Engineer: The target is a DUF1176 domain-containing protein from Hyphomicrobiales, possibly just one domain of it. Its sequence is: MFKALLLSTVILNTGAVSTAAGQSDKPRSSVDNPMWPASLKWDCKTAAKIVCERDGSCSVAEDHIGFVLNYGSNEAEFPASNVRIKRHYQQTVQGSPLQQEVKVELADNRVLWLTAVDASRTYSRAWVGALSELKGGAVLMESEGVYCMPHK

The starting binder is a 94-residue minibinder: HPAVDAALRELNRLIADLAARGTFDAEATFRIVRDAFERFDREGVSDEDILRFLREAAEILQRHIGGDPEAFERGLSILHSVGANALRRRDANS

Predicted complex (target, then binder):
Amino acid sequence: MFKALLLSTVILNTGAVSTAAGQSDKPRSSVDNPMWPASLKWDCKTAAKIVCERDGSCSVAEDHIGFVLNYGSNEAEFPASNVRIKRHYQQTVQGSPLQQEVKVELADNRVLWLTAVDASRTYSRAWVGALSELKGGAVLMESEGVYCMPHK
Amino acid sequence: HPAVDAALRELNRLIADLAARGTFDAEATFRIVRDAFERFDREGVSDEDILRFLREAAEILQRHIGGDPEAFERGLSILHSVGANALRRRDANS
């Protein structure tokens, strides 16, 4: 056995180059995110924004911001800043017509709910849903429609 | 627009009934919203009236399930999933 080569030299080279990205992503993905077979990187766009106040009134405006959902770097990349993905997991609701659902919790406490759109022969080509934020003031909830396509 | 009014009445009836039983039915909610947008397309409902539908549907959801943030987020996600896809199609046609 060449223990010095296997344990010290090879591990140091592999560890220095790939350990942060490759190994950390695999444990967080143990639930098999159904978006991953198509891509680890998704181009997303927002659409209508709904703002609901605690008094029960809501307002709607169009909003078109692009962002990237990057599972490879574990971030949502917005124009102003990158936000770390805190958790992501597949959530299946019994009897749901939405086929597959992914919930992504961001470090800034926004939540991205996505479902596969049956718009093609593969369910992985487009994902749609909402980016939402529960607020503590006069606004109860902000929610933006989102659609995502594989990057490139 | 009568299609919008009908969809809002049906959604309110469903959500109110489910909330009274302490439950939420994603499949039934999705079906009502999907059927509503299919009718909006058939009857040429304007963008202004679609935005009205989104606003008032969100108010219905908040009224009945706004006290349960996860259910409210999920209901809004259903509303957006159908609405965002419809708006995306309109952009592609222009």

Where does it sit?

Analyst: Mostly against the target's strands, using its third and fourth helices. The site includes target I50, C52, C58, W113, L140 and M141. Every structure and outcome here is a computational estimate, not a measurement.

Engineer: Each mutant is compared with its parent, the best binder so far. Is R55Y/R74V affinity-enhancing, reducing or neutral?

Analyst: Strongly affinity-reducing, by prediction. Binder R55 lies along target C58, S59 and V60, while binder R74 forms a salt bridge with target E101. Valine cannot keep that charge pair, a plausible cost, but the mutant has no reliable pose to inspect.

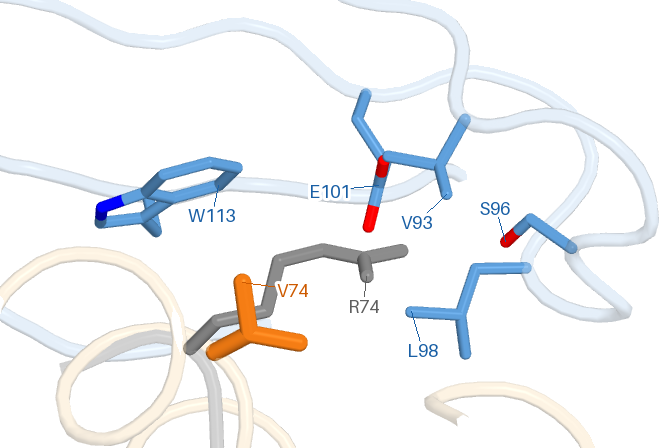
R74V overlaid on the parent's pose near target E101 and W113, with the old side chain gray, the new orange and target residues blue. Only one of the repeated predictions is pictured each time, with dashes for its possible hydrogen bonds; a bond that most other predictions lack is treated as absent in the text.

Engineer: What is the effect of Q62V/G66V/H80N on binding?

Analyst: Negative, as modelled. Binder V62 gives up glutamine's hydrogen bond to the target E53 backbone, while V66, in a loop, leans on target L140. Binder N80 still bonds to target S143, but lacks histidine's bond to G145 and packing against I50 and A130. Those losses probably outweigh the gains.

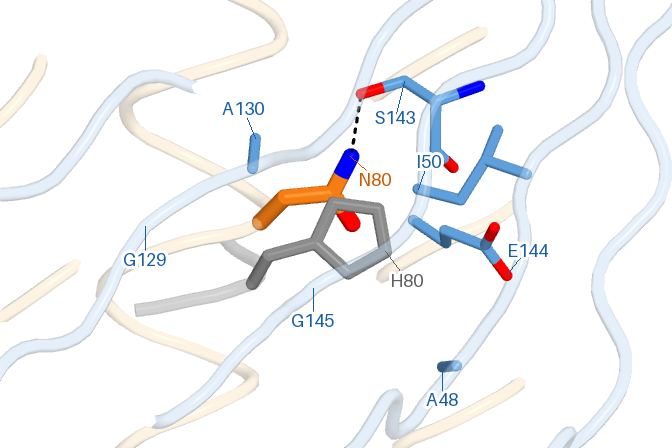
H80N beside target I50, A130, S143 and G145.

Engineer: Evaluate the effect of A58L/E59L on affinity.

Analyst: Predicted affinity falls sharply, and the placement becomes uncertain. Binder A58 rests against target I50 and C58, where leucine may be too big. Leucine's side chain also cannot replace binder E59's hydrogen bond to the target C58 backbone.

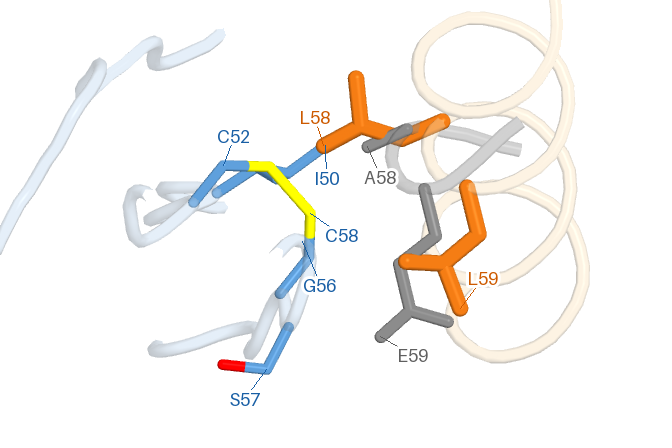
A58L/E59L near target I50, S57 and C58.

Engineer: Does A58Y/E59M/H80Y make a better or worse binder?

Analyst: A much worse one computationally, with no dependable pose. Tyrosine is far larger than the alanine, and may not fit histidine's hydrogen-bonding site at target S143 and G145 either. Methionine also removes the polar tip at binder position 59.

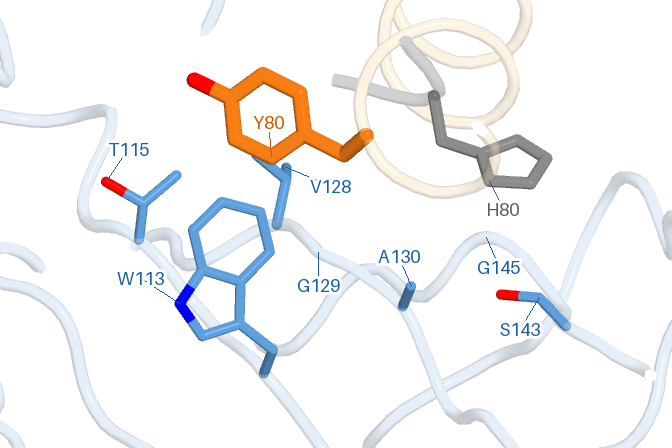
H80Y near target A130, S143 and G145.

Engineer: Describe the binding consequence of E70Y/F72I.

Analyst: A steep predicted decline. Binder E70 hardly reaches the target, and tyrosine finds no lasting contact. Binder F72 covers target C52, L140 and M141, whereas isoleucine only grazes L134 and M141. Uncovering that hydrophobic patch is the likelier cause.

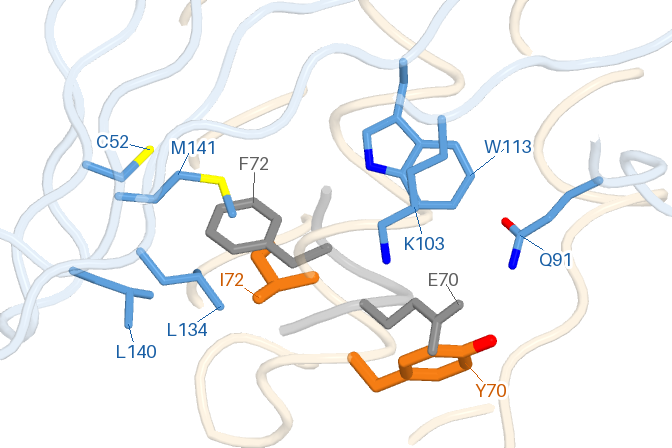
E70Y/F72I with target C52, W113, L140 and M141.

Engineer: Does F30W/Q62F make the association less stable?

Analyst: No, it is predicted to become more stable, so this is the new parent. Binder F62 trades glutamine's hydrogen bond for broader packing, over target C52, E53, R54, G56 and L140. Binder E73 also gains hydrogen bonds to target W113 and S132. W30, on binder helix 2, keeps target P97 but loses L98. The contacts point toward F62, though neither mutation appears alone.

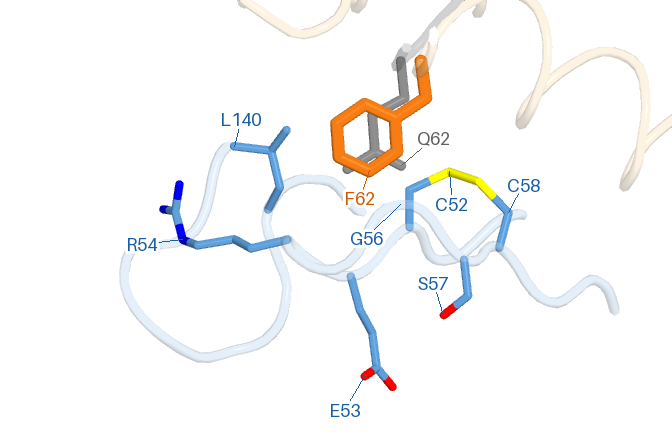
Q62F among target C52, E53, R54, G56 and L140.

Engineer: How would you categorise R55L/H80E/A84K?

Analyst: Strongly affinity-reducing in the model, which cannot place it convincingly. Binder H80 and A84 sit against the target strand running from S143 to V146. Both become charged, which may be costly in such close quarters, while leucine shortens the reach of binder position 55.

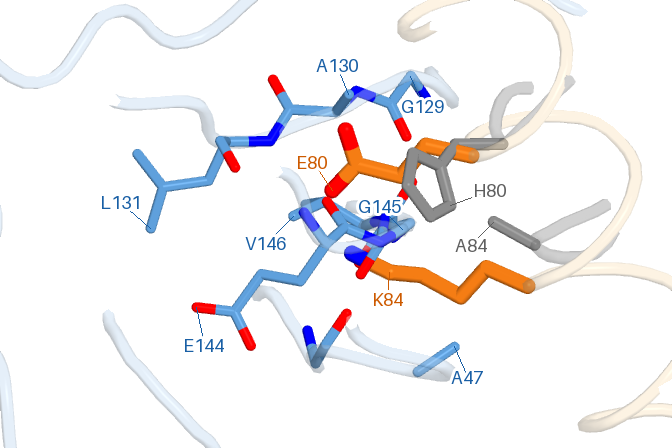
H80E/A84K overlaid on the parent's pose near target E144, G145 and V146.

Engineer: What effect does R55M/A58W/L76D have?

Analyst: A very negative one is predicted, without a trustworthy pose. Tryptophan probably crowds target I50 and C58, and aspartate puts a charge where binder L76 meets target S143. Methionine, meanwhile, lacks arginine's charge and some of its length.

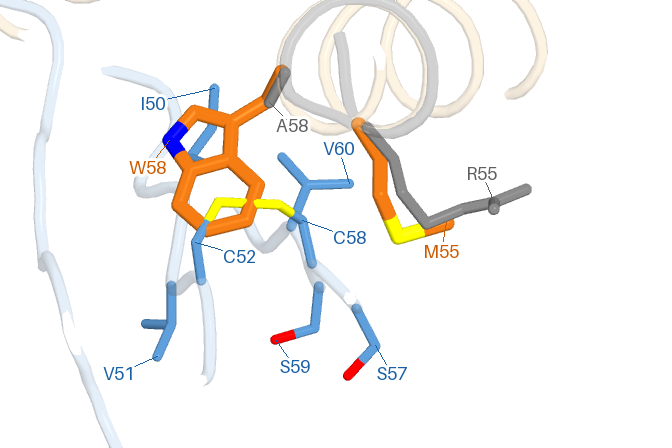
R55M/A58W overlaid on the parent's pose near target I50, C58 and V60.

Engineer: Evaluate A58T/F62Y.

Analyst: Computed affinity decreases greatly. Binder T58 keeps target I50 but loses C58. Binder Y62 gains a hydrogen bond to the target R54 backbone, yet stops packing on C52 and E53. Both mutations add a hydroxyl beside a largely nonpolar patch, which may disturb the fit.

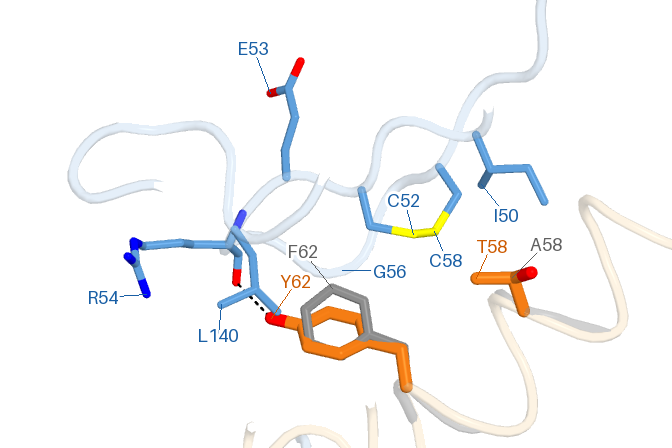
A58T/F62Y near target I50, C52 and R54, with the parent overlaid on the mutant's pose.

Engineer: Is F72I/L76R a better or worse binder?

Analyst: Far worse, by prediction, and its position is unresolved. Binder position 72 again loses the ring that covers target C52, L140 and M141. Arginine, replacing leucine against target S143, may also bury an unpaired charge.

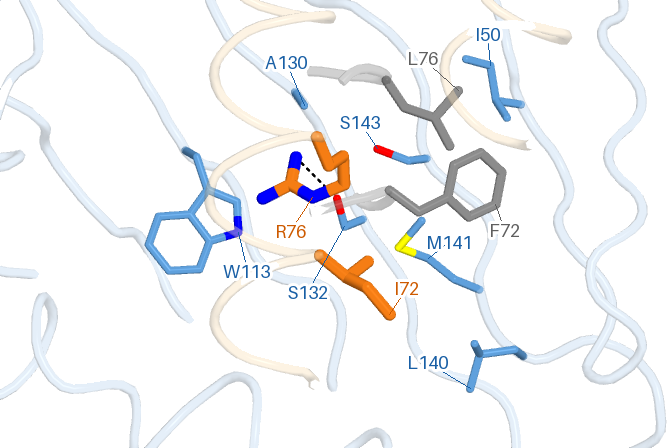
F72I/L76R near target L140, M141 and S143.

Engineer: What is the consequence of R55P/F62E?

Analyst: A large modelled decline, with no credible pose. Proline may disrupt binder helix 3 where it meets target C58, S59 and V60. Glutamate puts a charge where phenylalanine covers target C52 and L140.

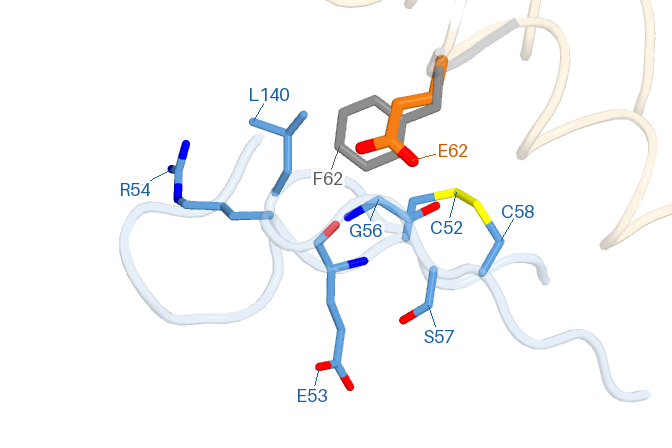
F62E overlaid on the parent's pose near target C52, G56 and L140.

Engineer: Does R55L/E73R/A84P destabilise the association?

Analyst: Yes, it is expected to be much less stable, and no clear arrangement emerges. Arginine cannot accept hydrogen bonds as binder E73 can at target W113 and S132. Proline may kink binder helix 4 beside target G145 and V146, and binder R55 is lost again.

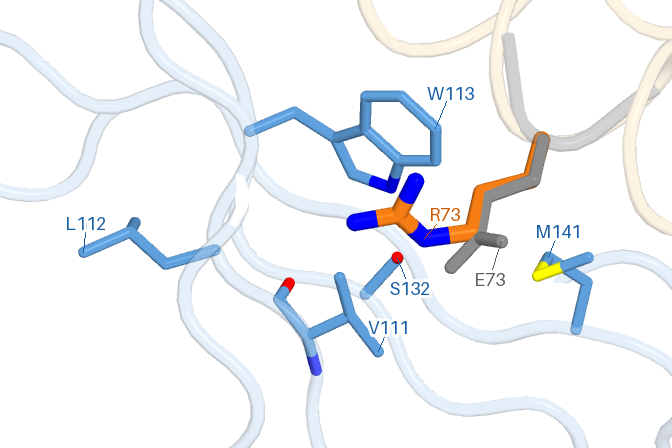
E73R overlaid on the parent's pose near target W113, S132 and M141.

Engineer: Which category does E73Q/R88Y fall in?

Analyst: Affinity-reducing, as computed. Binder Q73 keeps target S132 and M141 but loses W113. Binder Y88 touches target K45 and Y147, whereas arginine spans V117, A126, Y147 and M149. The reduced coverage may explain it.

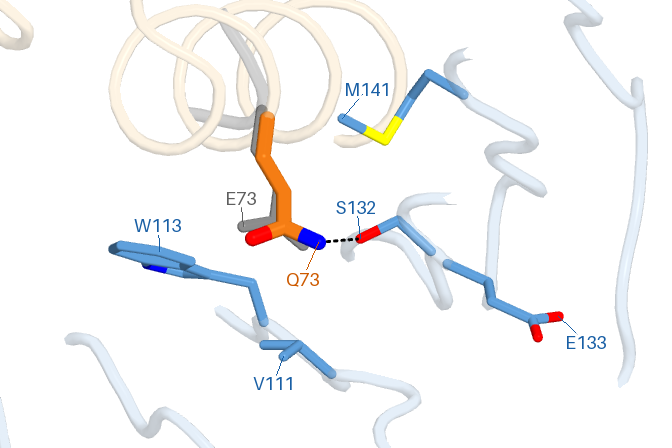
E73Q beside target W113, S132 and M141.

Engineer: And the effect of A58G/E59T/F72N?

Analyst: Strongly negative, by prediction. All three side chains shrink. Binder G58 scarcely meets target I50 and C58, T59 loses the hydrogen bond to the target C58 backbone, and N72 retains only target M141. Binder R63 gains a bond to target G56, apparently too little to compensate.

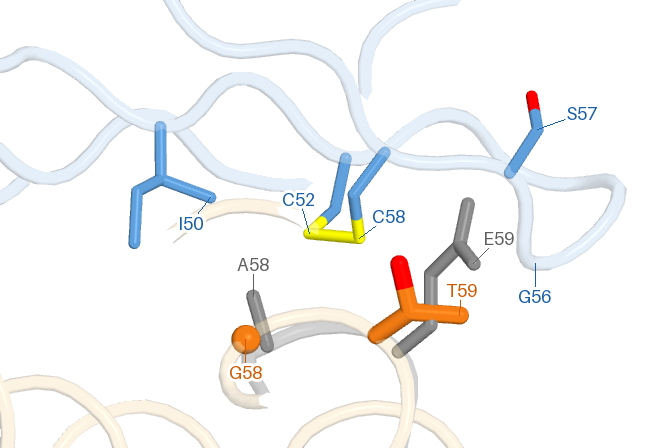
A58G/E59T near target I50 and C58.

Engineer: Evaluate the effect of E59Q/F62L/S77V.

Analyst: Predicted affinity increases, making this the parent. Binder Q59 keeps the bond to the target C58 backbone without a charge. Binder L62 touches fewer residues than phenylalanine but reaches both target cysteines, C52 and C58. V77 offers target W113 a nonpolar neighbour in place of serine. Any could help, and since some contacts elsewhere disappear, the contacts only partly explain the gain.

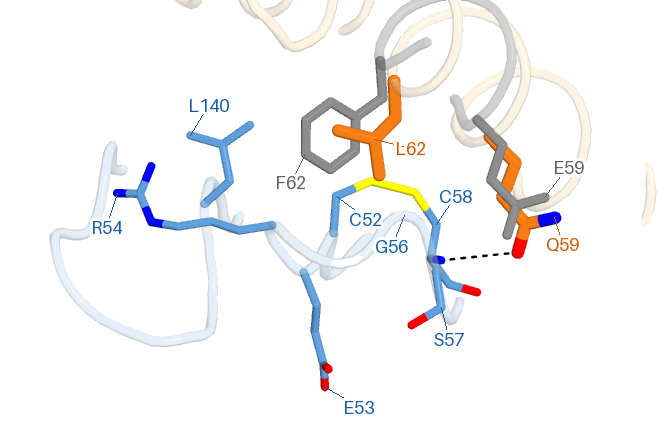
E59Q/F62L near target C52, G56 and C58.

Engineer: Does L51M/E73D make a better or worse binder?

Analyst: Neither; it is predicted to stay comparable, and the parent is kept. Binder M51 adds target A48 and A61 to leucine's contacts with V60 and E62. The shorter binder D73 still bonds to target S132 but loses W113. The effects may cancel, or both may be small.

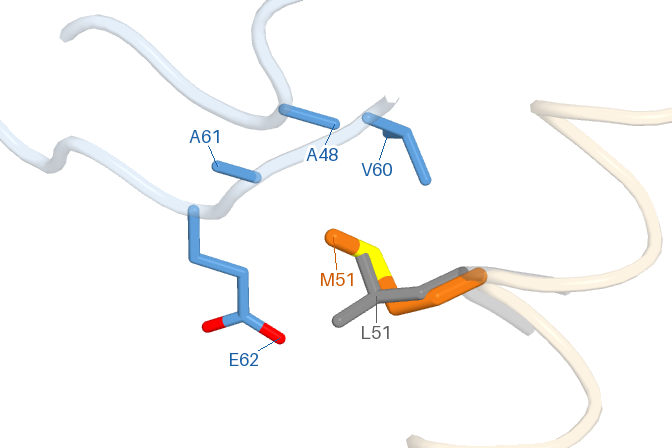
L51M beside target A48, V60, A61 and E62.

Engineer: Which design is best overall?

Analyst: The one carrying F30W/E59Q/Q62L/S77V relative to the start. It is predicted to be far better than the starting binder, with a confidently modelled interface: HPAVDAALRELNRLIADLAARGTFDAEATWRIVRDAFERFDREGVSDEDILRFLREAAQILLRHIGGDPEAFERGLVILHSVGANALRRRDANS

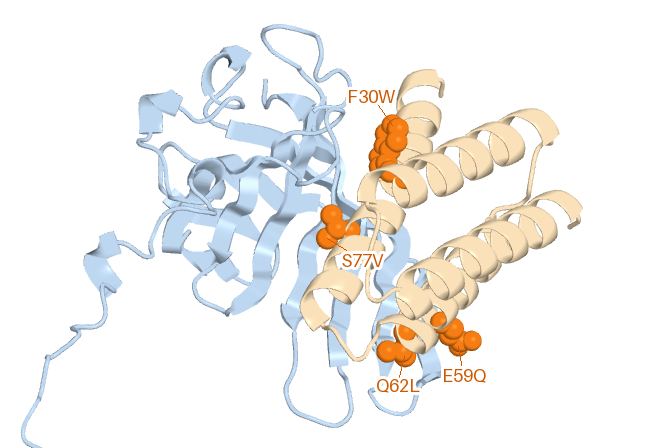
The final complex, with the target pale blue, the binder pale orange and side chains that differ from the start as orange spheres.

Engineer: What does this target want from a binder?

Analyst: Mutations always come in groups here, so individual preferences are inferences. On helix 3, the predictions favor R55 along the target strand, a small alanine at 58, glutamine or glutamate at 59 for the target C58 backbone, and leucine or phenylalanine at 62 against target C52.

On helix 4, they favor F72 over the hydrophobic patch, an acid at 73 near target S132, R74 paired with target E101, and H80 bonded to target S143 and G145. Leucine at 76, valine at 77, alanine at 84 and arginine at 88 complete the packing.

They disfavor resizing binder A58, shrinking F72, replacing H80, adding charges at 62, 76 or 84, and putting proline in either contact helix.